# Editing a minibinder against a fungal ricin B lectin domain

The target is a ricin B lectin domain-containing protein from Dikarya, possibly just one domain of it, and the binder is a 79-residue minibinder. Every structure and outcome described here is computed, and none is measured.

Target sequence: MPFNGPGIYEIVPYQAPRLNLNSINGSLTSGEVIRTWTRGSPPSDNAVWQVAIAKGSGDDAEYLIINNRSGYYLTAAGEGTNVLSQQTSPSNPSARWKIHKAFRNGYDVWTINSVAGPLQLNVEGSGLTSGTNVIAWRIENGDNTTYYFDPRS

Starting design: MKLEEALKELAELLNMDEDMVLEVLSEAESAAPDEETFKKAQEILKKHGVKYKAKIYEVSMESIFPNGKIPVYTLKILN

The binder's strand 1 runs past target R39, S41 and R152, and the loop after it, including M61, I64 and F65, lies against target Y107, Y148 and D150. On strand 2, I70, P71 and Y73 gather around target R18. Earlier in the binder chain, M16 and V24 meet target T129 and S130, while the loop from A28 to P33 reaches target W37, T38, R18 and L128.

Each variant is compared with the reference, the highest-ranked design up to that point, which is initially the starting design. Edits always refer to binder residues.

## 1. I64V

Binder I64, in the loop between the strands, rests against target Y148 and D150. Valine keeps its branched shape with one carbon fewer.

The predicted effect is neutral, and the reference stays. V64 keeps both contacts, and binder S63 gains a hydrogen bond to target D150. In this setting the extra carbon appears dispensable.

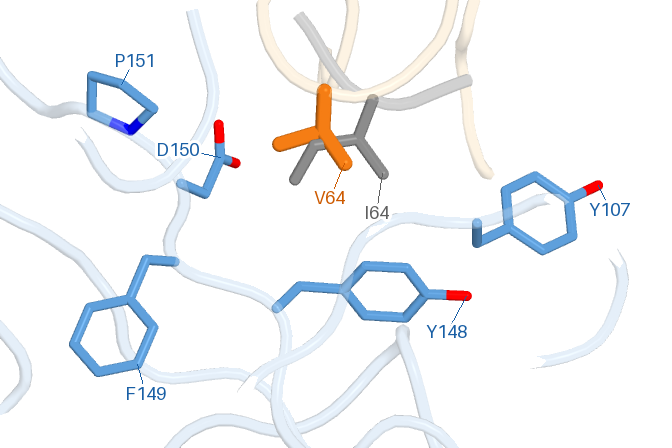
I64V near target Y107, Y148 and D150, with the old side chain gray, the new one orange and target residues blue. Here and below, any dashes link polar atoms that lie close in one sampled model; the discussion ignores those that don't recur across predictions.

## 2. E58Y

Binder E58, on strand 1, only grazes target S41. The edit exchanges a negative charge for an aromatic ring.

The variant is level with the reference and is not kept. Y58 makes the same marginal contact, so the ring seems to find nothing useful to lean on.

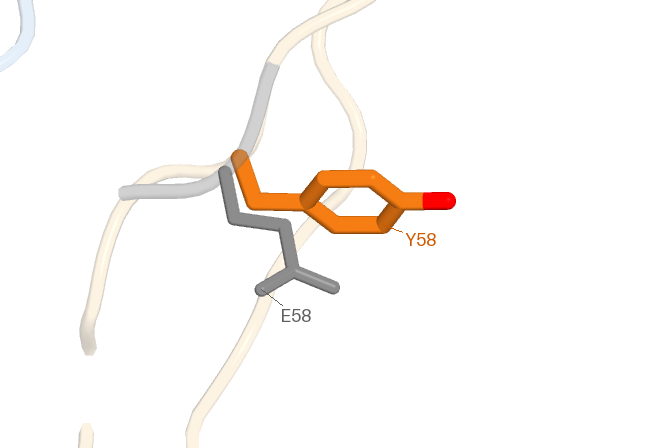
E58Y, with no target residue close enough to be drawn.

## 3. Y73N

Binder Y73, on strand 2, lies against target R18. Asparagine is much smaller and has no ring.

The predicted effect is strongly negative, and the binder can no longer be placed reliably. An aromatic face is a good partner for arginine's flat, positively charged end, and losing that pairing is a likely cause.

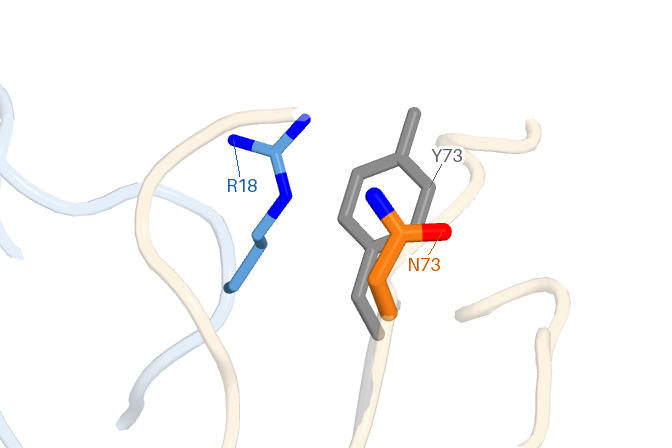
Y73N beside target R18, with the variant laid onto the reference pose.

## 4. S63A and F65L

In the binder's loop between the strands, S63 touches target P151, and F65 sits against target Y107 and Y148. The edits remove a hydroxyl and an aromatic ring.

This variant is far inferior by the score, with an uncertain binding position. Either missing group might help shape the loop, but the pair cannot show which edit is responsible.

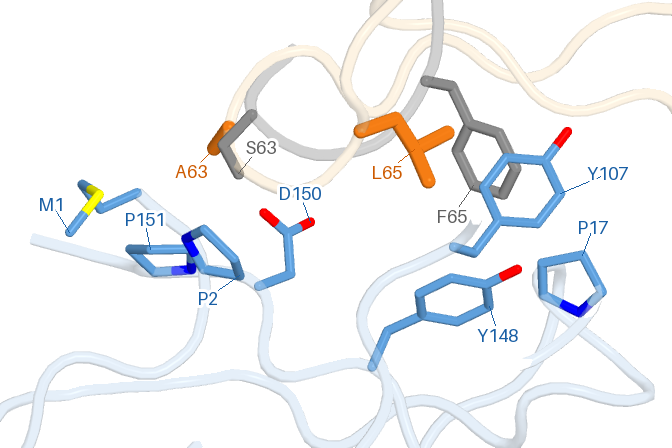
S63A and F65L with nearby target residues, including Y107, Y148, D150 and P151.

## 5. D34A

Binder D34 follows P33 in a loop and makes no consistent contact with the target. Alanine removes its carboxylate.

The predicted effect is negative and large, and no dependable pose emerges. Contacts do not explain this. The aspartate may stabilize its own loop, or offer a longer-range attraction to target R18.

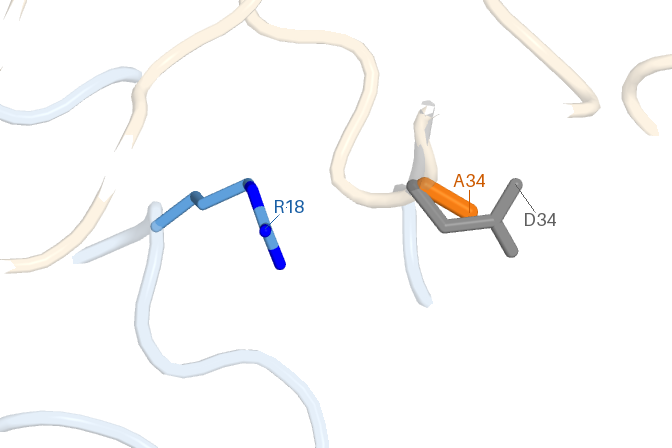
D34A near target R18, with the variant laid onto the reference pose.

## 6. S60D

Binder S60, on strand 1, hydrogen bonds through its backbone to target R152. Aspartate adds a negative charge here.

The variant roughly ties with the reference, which remains unchanged. D60 keeps the bond, while binder I70 loses contact with target P17. A backbone bond can survive a change of side chain, which probably accounts for the tolerance.

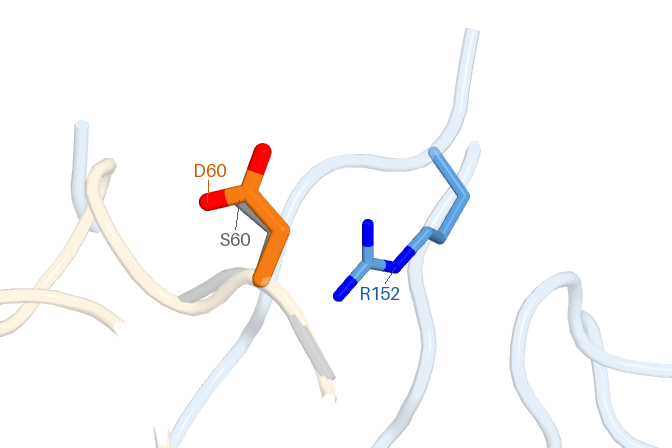
S60D beside target R152.

## 7. F65N

The ring of binder F65, which meets target Y107 and Y148, is replaced by a small polar amide.

By the score the variant is greatly inferior, and its placement is unreliable. Since this edit stands alone, position 65 is sensitive in its own right. The ring may matter for the loop's shape as well as for anything it touches.

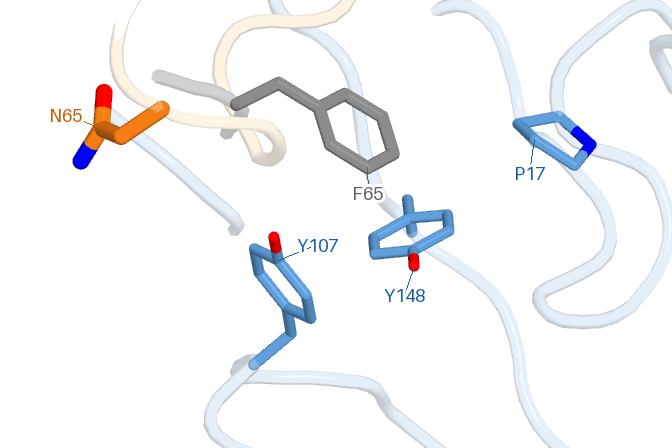
F65N near target P17, Y107 and Y148, with the variant laid onto the reference pose.

## 8. S60D and M61R

Binder S60 has its backbone bond to target R152, and M61 lies against target Y148. The edits install opposite charges side by side.

The predicted effect is sharply negative, leaving the pose unresolved. S60D alone is neutral, so suspicion falls on M61R or on the combination. Arginine may be a poor substitute for nonpolar methionine on a surface that already carries several arginines.

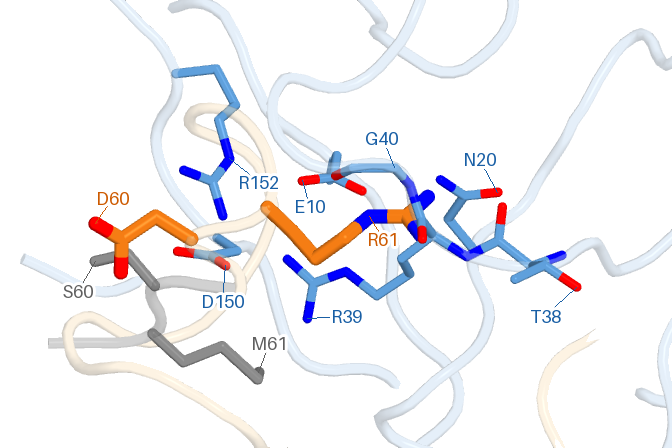
S60D and M61R near target residues including R39, D150 and R152, with the variant laid onto the reference pose.

## 9. Y57W

Binder Y57, on strand 1, hydrogen bonds to the backbone of target R39 and touches target S41. Tryptophan is a larger aromatic without the hydroxyl.

The variant is inferior by a wide margin in the score and has no trustworthy pose. Tyrosine's hydroxyl probably sits just where the target backbone can use it, a geometry tryptophan may be unable to copy.

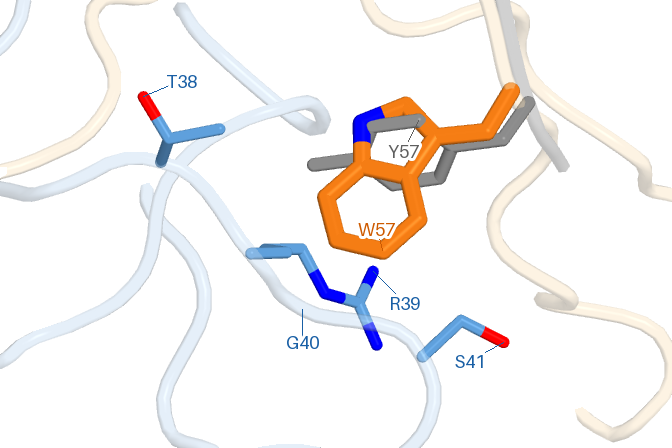
Y57W beside target T38, R39, G40 and S41.

## 10. E58W

Binder E58, with its faint contact to target S41, now becomes tryptophan.

The predicted effect is strongly negative, and the binder's position becomes doubtful. Because tyrosine is tolerated here, loss of charge is an unlikely explanation. The bulkier double ring may disturb the strand, though the contacts do not show why.

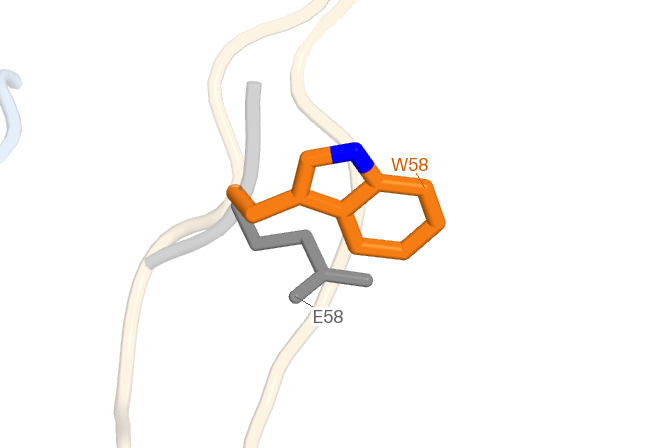
E58W laid onto the reference pose, with no target residue close enough to be drawn.

## 11. F65T

Binder F65, next to target Y107 and Y148, becomes threonine, which is short and branched and carries a hydroxyl.

This variant is far inferior by the score, with no reliable arrangement on the target. Together with F65N, it suggests that small polar side chains cannot do the structural job of a ring here.

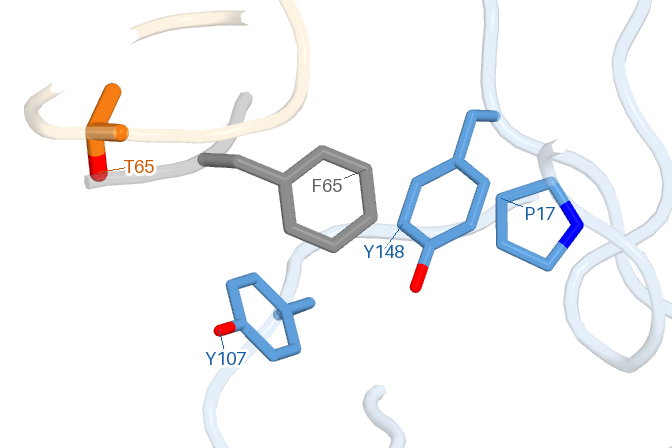
F65T near target P17, Y107 and Y148, with the variant laid onto the reference pose.

## 12. P33D

Binder P33 touches target L128, and its backbone hydrogen bonds to target R18. Aspartate is charged and allows the backbone more freedom.

The predicted effect is plainly negative, and the pose is uncertain. Proline probably holds its carbonyl ready for the arginine while giving the leucine a nonpolar neighbour. An added negative charge apparently does not compensate.

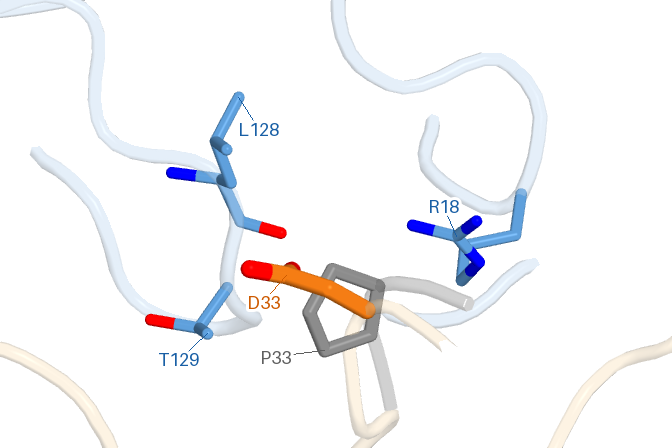
P33D beside target R18, L128 and T129.

## 13. L14K and V72L

Binder L14, on helix 1, brushes target T129, and V72, on strand 2, lightly meets target R18, T38 and R39. One edit adds a positive charge and the other adds bulk.

The pair is much inferior by the score and cannot be placed with confidence. Such slight contacts explain little. Either edit might disturb the binder's own packing, and their effects cannot be separated.

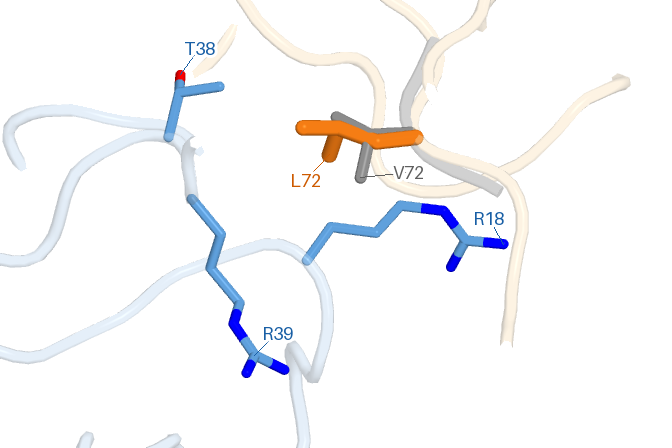
V72L near target R18, T38 and R39, with the variant laid onto the reference pose.

## 14. D34A and S60D

Binder D34 has no lasting target contact, and S60 bonds through its backbone to target R152. Together the edits move a negative charge while preserving the total.

The predicted effect is heavily negative, again without a settled pose. This matches D34A alone and suggests that the aspartate's location matters more than the binder's net charge.

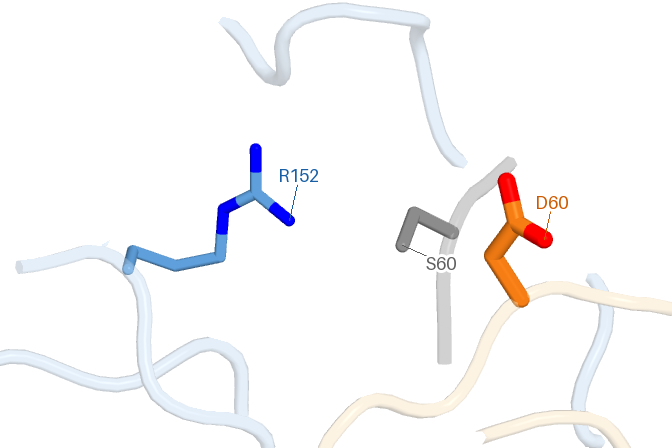
The S60D edit of this pair, beside target R152.

## 15. P66I and I70F

Binder P66, in the loop between the strands, has no regular target partner, while I70 rests on target P17 and R18. The edits remove a backbone constraint and introduce a larger ring.

By the score this variant is far inferior, and its pose is undetermined. A loosened loop or crowding near target R18 could be responsible, but neither edit is tested alone.

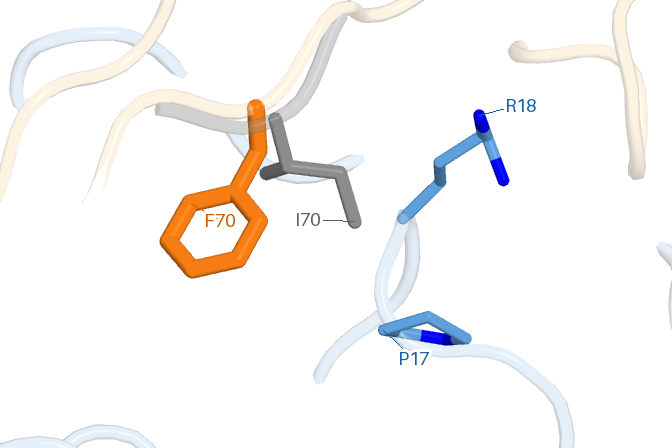
I70F beside target P17 and R18, with the variant laid onto the reference pose.

## 16. F65Y

Binder F65 contacts target Y107 and Y148. Tyrosine keeps the ring and adds a hydroxyl.

The predicted effect is positive, and this variant becomes the reference. Y65 itself has no persistent target contact, but its neighbours rearrange. Binder I64 gains target Y107 and leaves target D150, S63 gains target Y148, and the backbone of S60 hydrogen bonds to target R39. The benefit therefore seems indirect: a ring at 65 may support the loop, with tyrosine favoring a better-fitting arrangement.

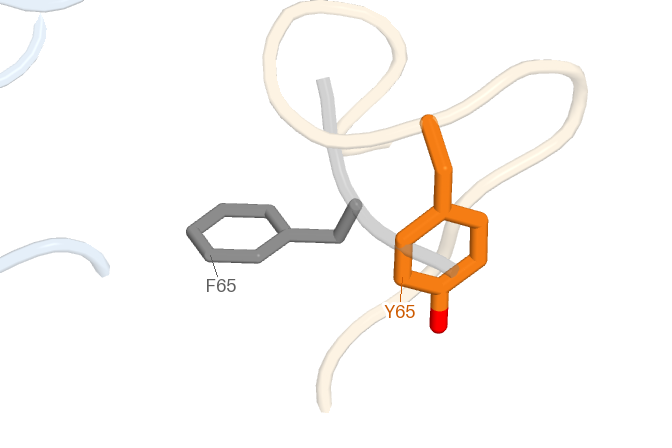
F65Y, with the previous binder laid onto the new pose and no target residue close enough to be drawn.

## 17. S60D and E62P

In the reference, which now carries F65Y, binder S60 hydrogen bonds to target D150 and, through its backbone, to target R39. The backbone of binder E62 bonds to target D150 and to the backbone of target M1. The edits add a carboxylate at 60 and replace the one at 62 with a rigid proline.

The variant is superior by the score, and both edits are carried forward. The backbone of D60 bonds to target R39 and R152, and P62 rests against target D150. Binder M61 gains target P17, and S63 bonds to the backbone of target F149.

Proline may stiffen the loop and remove a like charge near target D150. However, S60D was neutral only in the starting design, so neither edit can take sole credit here.

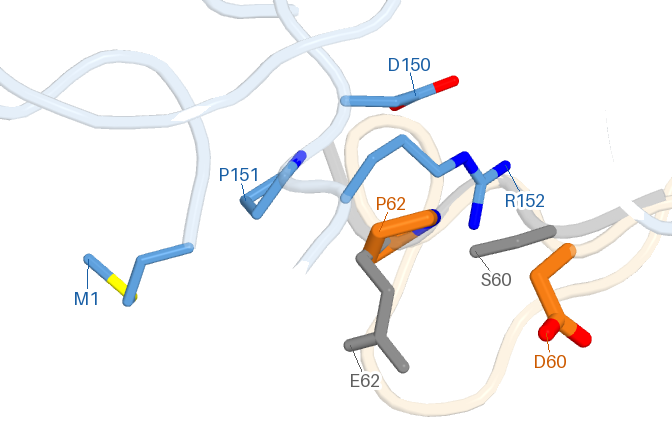
S60D and E62P beside target M1, D150, P151 and R152.

## 18. I64V

In the current reference, binder I64 lies against target Y107. The edit again shortens it by one carbon.

This time the predicted effect is strongly negative, no reliable pose remains, and the reference is retained. The rearranged loop may need isoleucine's full reach to meet target Y107, particularly now that residue 65 no longer does so. An edit tolerated in one setting can be costly in another.

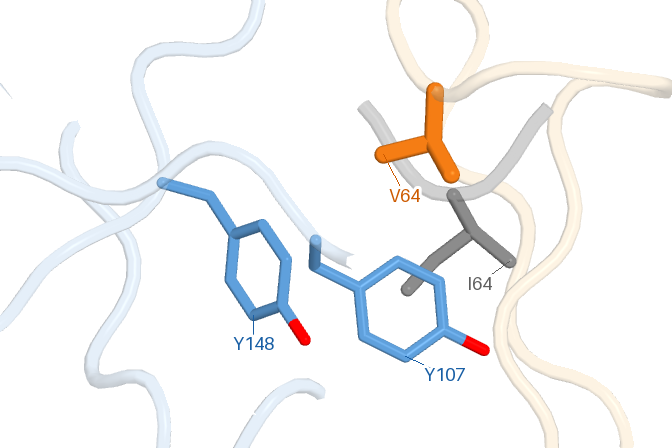
I64V beside target Y107 and Y148.

## The final design and what the target wants

The best design is variant 17, carrying S60D, E62P and F65Y. It is far superior to the start by the score, and its interface is predicted with confidence.

Final design: MKLEEALKELAELLNMDEDMVLEVLSEAESAAPDEETFKKAQEILKKHGVKYKAKIYEVDMPSIYPNGKIPVYTLKILN

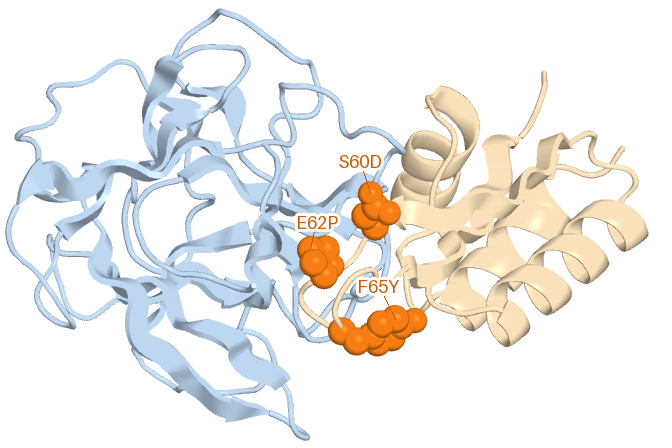
The final complex, with the target pale blue, the binder pale orange and the side chains that differ from the start as orange spheres.

Around target R18, the predictions favor an aromatic ring at binder position 73 and proline at 33, with I70, P71 and V72 completing the modelled contact. Along target R39, S41 and R152, they favor tyrosine at binder position 57 and a strand that offers backbone hydrogen bonds.

At target Y107, Y148 and D150, the favored binder loop follows D60 with nonpolar M61, rigid P62, hydrogen-bonding S63 and a full-length isoleucine at 64. Position 65 does best as tyrosine, apparently by shaping that loop. Binder D34 is also worth keeping despite its lack of steady contact.

The predictions disfavor small polar residues at binder positions 65 and 73, tryptophan at 57 or 58, aspartate at 33, alanine at 34, and valine at 64 in the final loop. M61R and the pairs S63A/F65L, L14K/V72L and P66I/I70F also call for caution, although none of those edits is assessed on its own.